Side-chain substitutions in an antibody Fv modelled against a Klebsiella glycosyltransferase

The site on this Klebsiella glycosyltransferase family 2 protein poses a problem of mixed chemistry. Helical leucines and a tyrosine lie among carboxylates, lysines and an arginine, so a binder must cover nonpolar surface while accommodating charges of both signs. All structures and binding effects described here come from calculation, not experiment.

Target sequence: MCKVSVIVPVYNVEKYLPECIDSLLKQTFEDVEFIFVNDGSTDLSSNILEKYKELDQRIIIINKTNGGVVTTRPIGLKSATGQYIMFLDSDDTLPPNAIETMYSLANSNNCERLC

Starting Fv: VH: QVQLQQSGAELVKPGASVKLSCKASGYTDDLPISYWVKQRPGQGLEWIGEIFAGINRINFNEKFKSKATLTVDKSSSTAYMQLSSLTSEDSAVYYCTRRFNSDYWGQGTLVTVSA VL: DIQMTQSPASLSVSVGETVTITCRASENIRNNLAWYQQKQGKSPQLLVYAANKLEDGVPSRFSGSGSGTQYSLKINSLQSEDFGSYYCQHVYRLRRTFGGGTKLEIK

The two are predicted to dock like this:
């Protein structure tokens, strides 16, 4: 069981996905899993995910048929093993200390999952 | 196809440093990580650490964090590992590879530390 | 850190026999497990990755299985070229721990 699971819905975001993934791989917090739920993308999003998984095994890829974010986040939650849960949009990035800061705040307040 | 060529055997004195190299040749565009393994005579494999130069991430086995320094020269496709403050415990074969789950390994470099 | 316990440490077997090597992780590694073969004086060679996926060019007599914390490498109908050492390795959460290895020797 890791400390944080980051869930990232992915649908046709080949343009933004590399920057999103790079920001996650640069995080100072190491005890984390990155769950990308590929919602039936038809662009290069799937290829990008597979390339990055070869570089960092903390990346977990779940492929499903398209159903929108409402169907995508529950699938990521079911796969997650983290003490705390975090969502990130695939067109967004995190500063390098974001997960570390969130974990420290949540853990000092004895918070439960689903941040 | 990719070939990884490591530098030749080293005979060194206690307290010295040595810099080992691992040059990739062939079609190397999917080799972004430099990954190092130690094997003492008659013993098993031990992961030292890795460098992911594209995102400036270095990740060590804690045992080797103060022993090894990892660098990459992208222009020559050469990865380096410097071992410092050598002792007899550092006498081993050192392997390089360019990713985890790797089917591409260097031939190994024998380092012998003797008075 | 995730501990890897590999057994047995050594085996003496004859050509044609079936062998099973096991690896136990101290926690769930989500199938992030590889198996390597190392012949005397040679670099390690990848056999299996992702617990059960056979690397291209590896003979089908090799197979990986398991999930969670328990994993196995099976060699059916052992051939003379299969003697050597075998290592499991987890590659989970930026750590890369090898099992202690299994030396497979001719009986």
């Amino acid at each position: 069981m890791c400390k944080v699971s980051v869930i990232v819905p992915v649908y046709n975001v080949e343009k933004y996905l590399p920057e999103c993934i790079d920001s996650l791989l640069k995080q100072t917090f190491e005890d984390v899993e990155f769950i990308f739920v590929n919602d039936g993308s038809t662009d290069l999003s799937s290829n990008i995910l597979e390339k990055y998984k070869e570089l960092d095994q903390r990346i977990i890829i779940i492929n499903k048929t398209n159903g929108g974010v409402v169907t995508t986040r529950p699938i990521g939650l079911k796969s997650a093993t983290g003490q705390y849960i975090m969502f990130l949009d695939s067109d967004d990035t995190l500063p390098p200390n974001a997960i570390e800061t969130m974990y420290s705040l949540a853990n000092s307040n004895n918070c439960e999952r689903l941040c | 196809q990719v070939q990884l060529q490591q530098s030749g055997a080293e005979l060194v004195k206690p307290g010295a440093s040595v810099k080992l190299s691992c040059k990739a040749s062939g079609y190397t565009d999917d080799l972004p990580i430099s990954y190092w393994v130690k094997q003492r005579p008659g013993q098993g494999l031990e992961w030292i650490g890795e460098i992911f130069a594209g995102i400036n991430r270095i990740n060590f086995n804690e045992k080797f964090k103060s022993k090894a320094t990892l660098t990459v020269d992208k222009s020559s496709s050469t990865a380096y590992m410097q071992l410092s403050s050598l002792t007899s415990e550092d006498s081993a074969v050192y392997y390089c590879t360019r990713r985890f789950n790797s089917d591409y390994w260097g031939q190994g470099t024998l380092v012998t530390v003797s008075a | 850190d995730i501990q890897m316990t590999q057994s047995p440490a050594s085996l003496s077997v004859s050509v044609g026999e079936t062998v099973t090597i096991t690896c136990r992780a101290s926690e769930n590694i989500r199938n992030n497990l590889a198996w390597y073969q190392q012949k005397q004086g040679k670099s390690p060679q990848l056999l299996v990755y992702a617990a059960n996926k056979l690397e291209d060019g590896v003979p089908s007599r090799f197979s990986g299985s398991g999930s969670g914390t328990q994993y196995s490498l099976k060699i059916n109908s052992l051939q003379s070229e299969d003697f050597g050492s075998y290592y499991c390795q987890h590659v989970y959460r930026l750590r890369r721990t090898f099992g202690g290895g299994t030396k497979l020797e001719i009986k």

Each chain is numbered sequentially, without an antibody numbering scheme. Binder residues are labelled heavy or light. Each variant is built on and compared with the reference, the best design up to that point.

Variant 1. Heavy F100->R replaces a CDR-H3 ring lying against target E54, L55, D56 and Q57, and light Y92->A removes a side chain with no stable target contact. The pair is predicted to be advantageous and is carried forward. Heavy R100 only grazes target E54, while light N32 now meets target Q57. The ring's contacts appear dispensable, although the two substitutions cannot be credited separately.

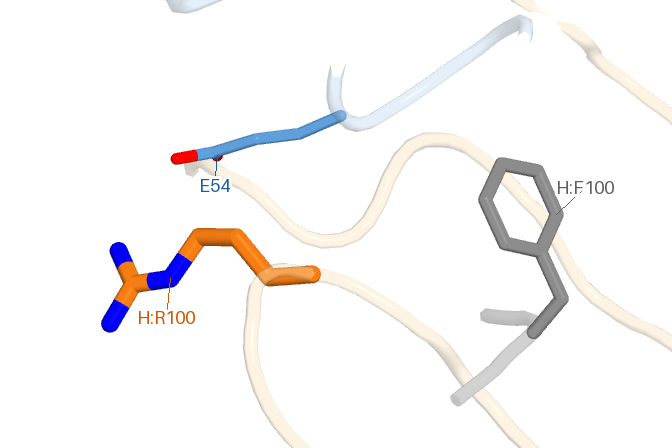
Heavy F100->R near target E54, with the old binder overlaid on the new pose (old side chain gray, new orange, target blue). In every panel, a dashed line is a polar contact in that particular model; the text counts only contacts that most of the models share.

Variant 2. Heavy R100->G removes the side chain that grazes target E54. This variant is a better predicted binder and becomes the reference. The glycine makes only faint contact with target E54 and L55. Contacts do not explain the gain, though greater backbone freedom in CDR-H3 might contribute.

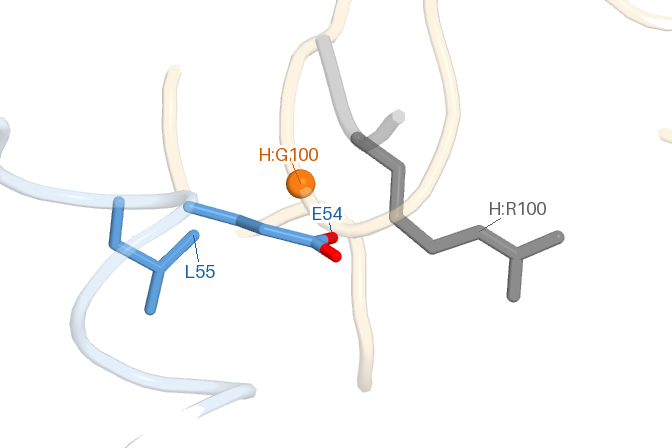
Heavy R100->G beside target E54 and L55.

Variant 3. Heavy I33->M alters a CDR-H1 contact with target L55, and light L94->Y alters a CDR-L3 contact with target E30 and R58. The calculation strongly disfavors the pair, and the reference stands. Heavy M33 still meets target L55, but light Y94 has no stable partner and the pose shifts. Heavy I55 leaves target D22 and L25, while heavy N101 reaches target P18 and K51. One or both new side chains may fit the original docking geometry poorly.

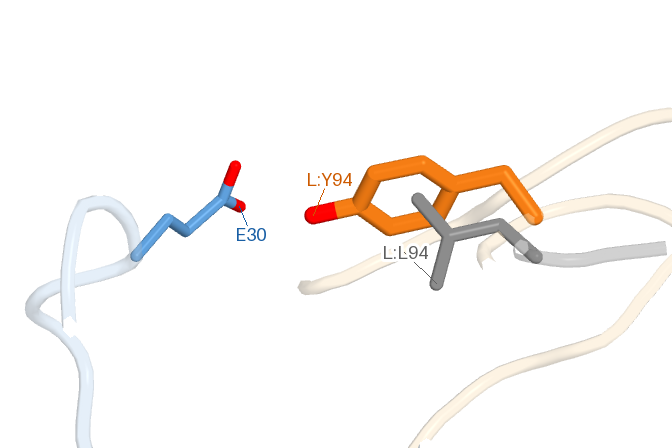
Light L94->Y near target E30, with the old binder overlaid on the new pose.

Variant 4. Heavy P32->Y replaces a proline resting on target L55, and heavy R99->K replaces an arginine that by now only brushes target E54 and L55. The result is a predicted gain, and both are kept. Heavy K99 forms a salt bridge with target E54, heavy Y32 scarcely reaches target L55, and heavy L31 gains contact with target Y52. The ion pair is a plausible cause, but so is a rearrangement of CDR-H1 without its proline.

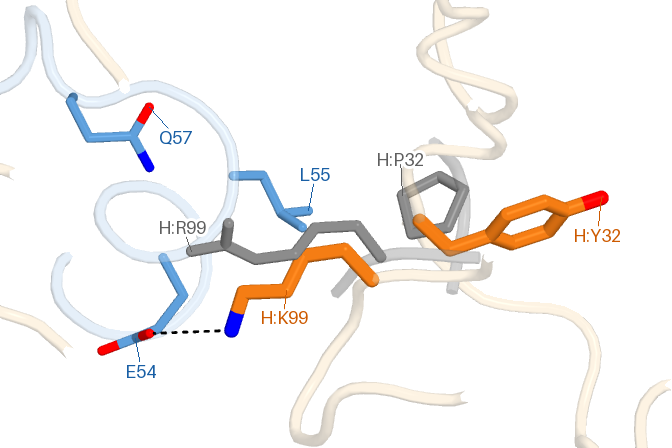
Heavy R99->K and P32->Y with target E54, L55 and Q57.

Variant 5. Heavy R57->M replaces a CDR-H2 arginine that pairs with target D56 and hydrogen-bonds to the backbone of target L25, while lying near the like charge of target R58. The substitution is predicted to be highly damaging and is discarded. No reliable pose emerges. Methionine offers neither a charge nor a side-chain hydrogen-bond donor, which suggests that the arginine's polar interactions outweigh any repulsion.

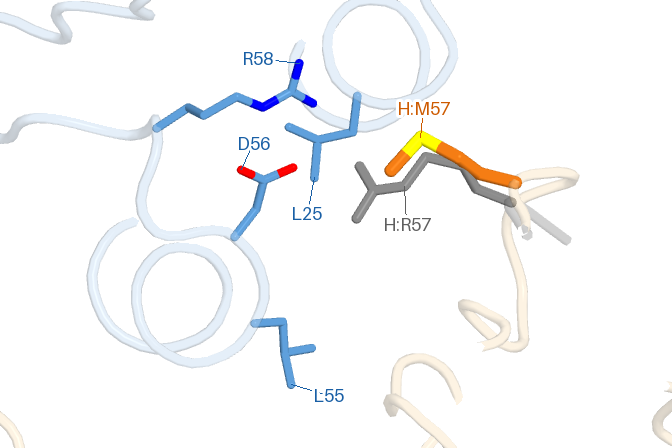
Heavy R57->M overlaid on the reference pose, with target L25, D56 and R58.

Variant 6. Heavy L31->Y replaces a leucine against target K51 and Y52, and heavy I33->T replaces the isoleucine on target L55. This variant is a poorer predicted binder and is not retained. Heavy Y31 hydrogen-bonds to target D22 and contacts target Y52 and L55, and the light chain gains backbone hydrogen bonds to target Q57 and S79. Heavy T33, however, hardly reaches target L55. Poorer nonpolar coverage by the smaller threonine may outweigh the additions.

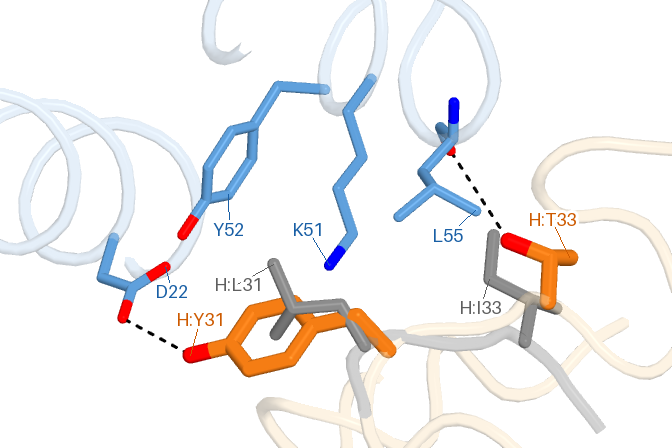
Heavy L31->Y and I33->T with target D22, K51, Y52 and L55.

Variant 7. Heavy D30->S changes a residue without a stable target contact. Light R30->Y replaces a CDR-L1 arginine that pairs with target E33 and hydrogen-bonds to target T81. Together they are predicted to diminish binding sharply, so neither is kept. The complex cannot be modelled with confidence. A rigid ring may suit this polar edge poorly, but an effect of the serine on CDR-H1 cannot be excluded.

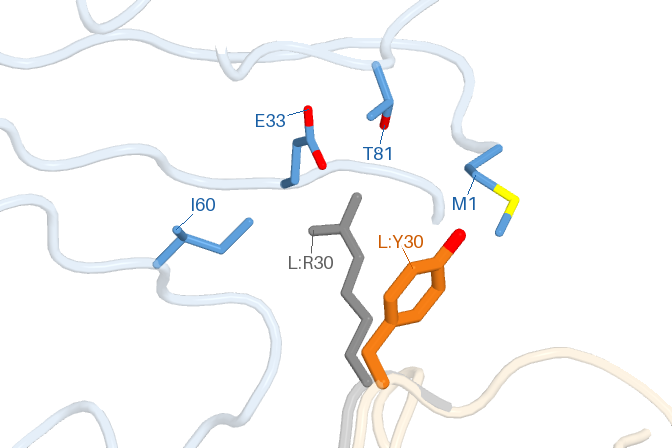
Light R30->Y overlaid on the reference pose, with target E33, I60 and T81.

Variant 8. Heavy L31->M changes the contact with target K51 and Y52, and light N32->V changes the contact with target Q57. The pair is predicted to be tolerated, with no clear gain, and the reference is unchanged. Both new side chains keep the same partners, suggesting that these contacts rely more on filling space than on a particular functional group.

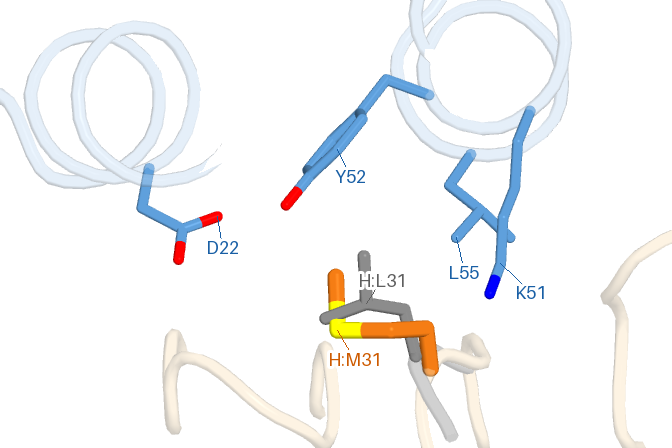
Heavy L31->M with target D22, K51, Y52 and L55.

Variant 9. Heavy I33->Y and light L94->F put rings in place of aliphatic side chains that touch target L55 and target E30 and R58, respectively. The outcome is a large predicted loss, and both are dropped. Heavy Y33 keeps target L55, but light F94 retains only target E30. Despite new light-chain contacts, heavy K99 loses its salt bridge, and heavy F52 and R57 lose their hold on target L25. Added bulk probably displaces these interactions. As in variant 3, the two positions change together, so either could be responsible.

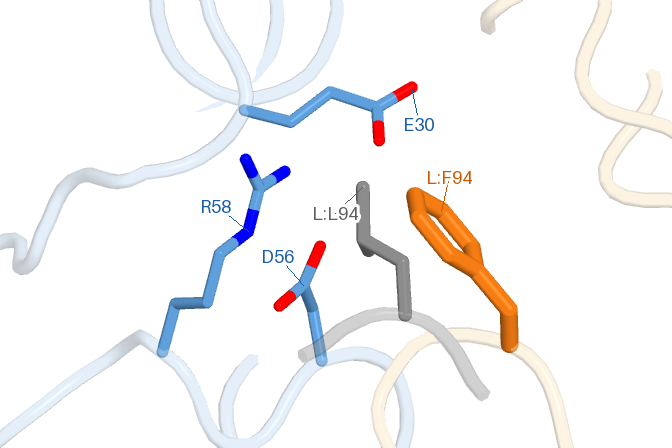
Light L94->F with target E30, D56 and R58.

Variant 10. Heavy F52->S removes a ring lying on target L25 and L55, and heavy R57->W replaces the arginine that engages target D56 and the L25 backbone. This variant is a far poorer predicted binder and is set aside. Its pose is uncertain. Given variant 5, loss of the arginine could suffice, so the value of the phenylalanine remains unresolved.

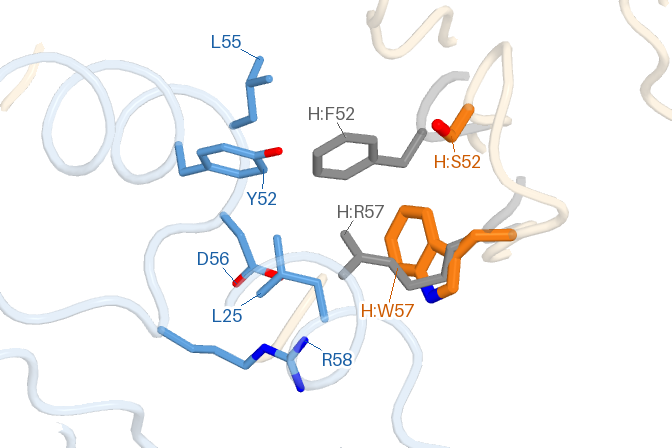
Heavy R57->W and F52->S overlaid on the reference pose, with target L25, Y52, L55, D56 and R58.

Variant 11. Heavy Y32->D and light R93->K replace residues that only skim the target, the first at L55 and the second at M1 and D31. The calculation disfavors the pair, leaving the reference in place. Light K93 gains a salt bridge with target D31, but heavy F52 loses target L25. Heavy D32 still skims target L55, and its charge may be unwelcome near that leucine and the surrounding acids.

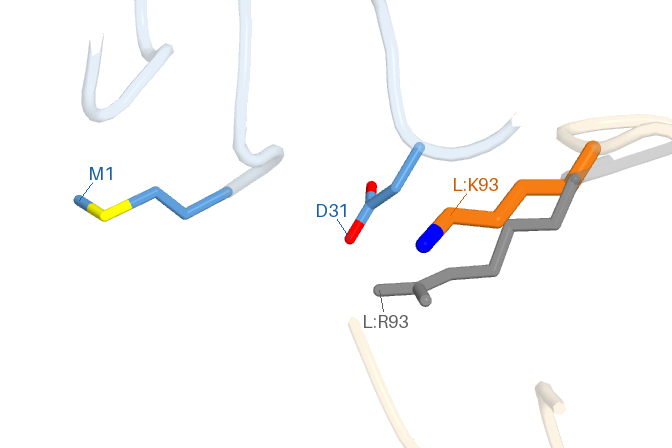
Light R93->K with target M1 and D31.

Variant 12. Light V91->G removes a small side chain resting on target Q57. Predicted binding is essentially unchanged, and the valine stays. Glycine is left with only marginal contact there, while heavy F52 picks up target Y52. The valine's contribution appears small or readily compensated.

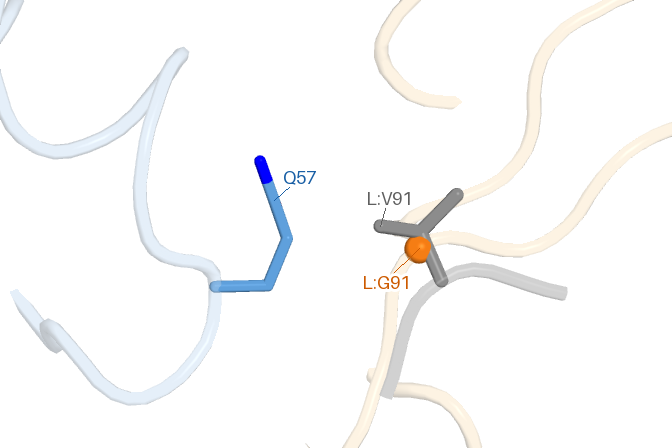
Light V91->G beside target Q57.

Variant 13. Heavy D30->N neutralizes a residue with no stable partner, and light R93->K again alters the faint contact with target M1 and D31. The pair is predicted to be neutral and is not adopted. Contacts stay as they were, and this time the lysine forms no salt bridge. Its tolerance here points to heavy Y32->D as the likelier liability in variant 11.

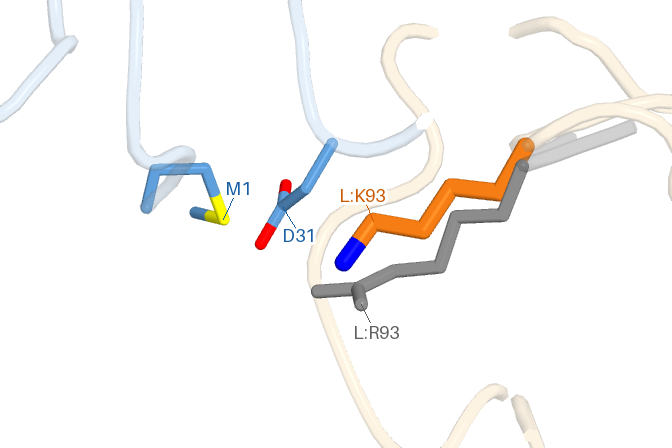
Light R93->K near target M1 and D31.

Variant 14. Heavy L31->Y again replaces the leucine on target K51 and Y52, while heavy G54->R adds a side chain at a CDR-H2 position with no stable contact. The pair is predicted to boost binding and defines the new reference. Heavy R54 lies against target D22 and Y52, forming a salt bridge with the first and a hydrogen bond with the second. Heavy Y31 keeps the leucine's partners, and heavy F52 also reaches target Y52. The arginine's added interactions are the likeliest source of the gain, though it is not tested alone.

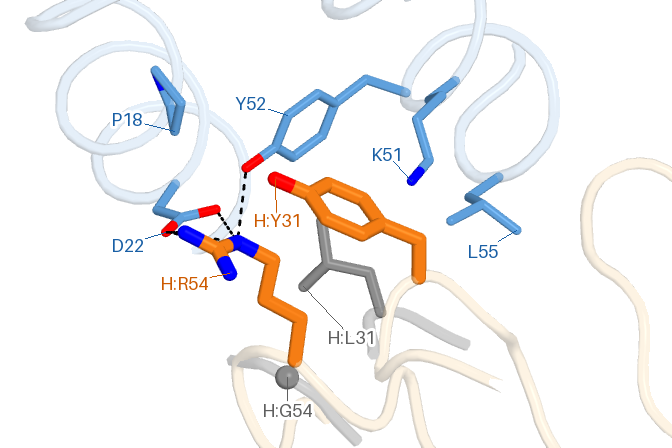
Heavy L31->Y and G54->R with target D22, K51, Y52 and L55.

Variant 15. Heavy G100->Q restores a side chain where glycine brushes target E54 and L55. Light R30->Q replaces the arginine engaging target E33 and T81. Both together are predicted to be tolerated, without displacing the reference. Heavy Q100 remains peripheral, and light Q30 has no stable contact. The salt bridge with target E33 thus seems dispensable, and its removal alone is unlikely to explain variant 7.

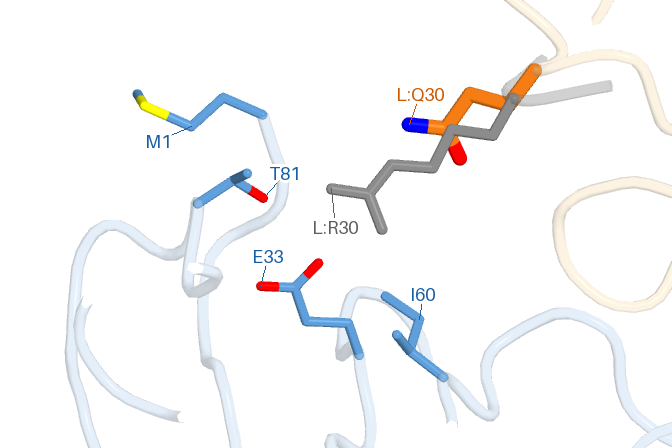
Light R30->Q with target M1, E33, I60 and T81.

Variant 16. Heavy R57->F removes the interactions with target D56 and the L25 backbone, and heavy K99->V removes the salt bridge with target E54. A severe predicted loss follows, and the reference is retained. No dependable pose is found. Neither nonpolar side chain can pair with a carboxylate, but the result matches that of replacing heavy R57 alone and says little about heavy K99.

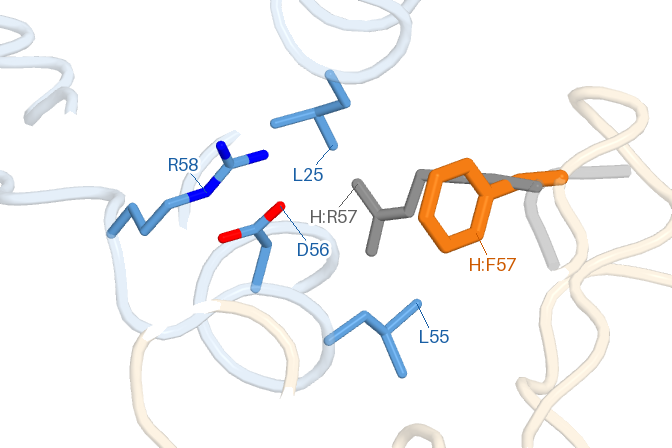
Heavy R57->F overlaid on the reference pose, with target L25, D56 and R58.

Variant 17. Heavy I55->T shortens a side chain lying across target D22, L25 and K26, and light N32->T alters the contact with target Q57. The pair is predicted to be very damaging and is rejected. Heavy T55 no longer reaches target L25, heavy R54 packs less against target D22, and light T32 loses its partner. Since valine is tolerated at light 32 in variant 8, uncovering the target leucine is the more probable cause.

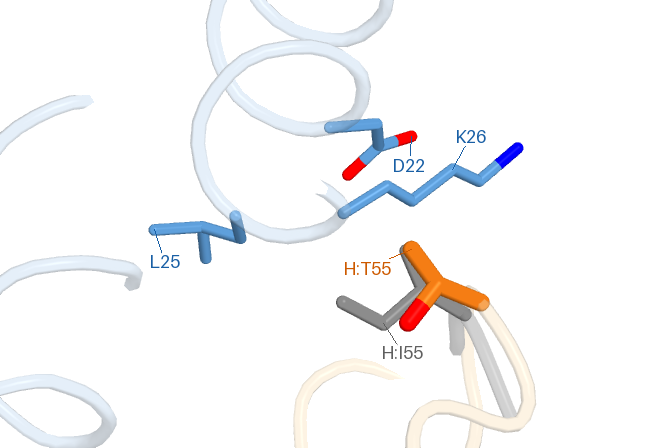
Heavy I55->T with target D22, L25 and K26.

The best design overall is variant 14, a far better predicted binder than the starting Fv, with a confidently modelled interface. It carries heavy L31->Y, P32->Y, G54->R, R99->K and F100->G, together with light Y92->A.

Final Fv: VH: QVQLQQSGAELVKPGASVKLSCKASGYTDDYYISYWVKQRPGQGLEWIGEIFARINRINFNEKFKSKATLTVDKSSSTAYMQLSSLTSEDSAVYYCTRKGNSDYWGQGTLVTVSA VL: DIQMTQSPASLSVSVGETVTITCRASENIRNNLAWYQQKQGKSPQLLVYAANKLEDGVPSRFSGSGSGTQYSLKINSLQSEDFGSYYCQHVARLRRTFGGGTKLEIK

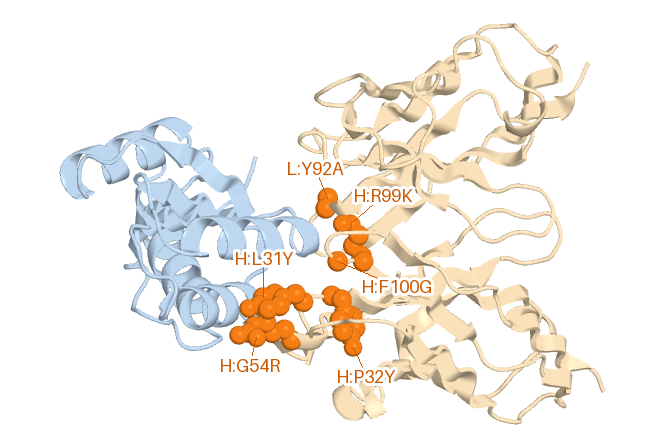
The final complex, with the target pale blue, the binder pale orange and side chains that differ from the start as orange spheres.

The predictions favor nonpolar coverage of target L25 and L55, bordered by cations that reach the nearby acids. The clearest preference is for heavy R57, which engages target D56 and the L25 backbone; every variant lacking it loses a reliable pose. Heavy I33, F52 and I55 cover the leucines, and heavy Y31 lies on target K51 and Y52. Heavy R54 and K99 pair with target D22 and E54, and light L94 rests on target E30 and R58. Support for these positions comes from paired substitutions and is less certain.

Heavy 100 needs no side chain in these models, and light 30, 91 and 93 allow some variation. The calculations argue against nonpolar replacements for heavy R57 and, more tentatively, against threonine at heavy 33 or 55, aspartate at heavy 32, and rings at heavy 33, light 30 or light 94. They do not favor extra peripheral polar contacts that come at the cost of covering the two leucines.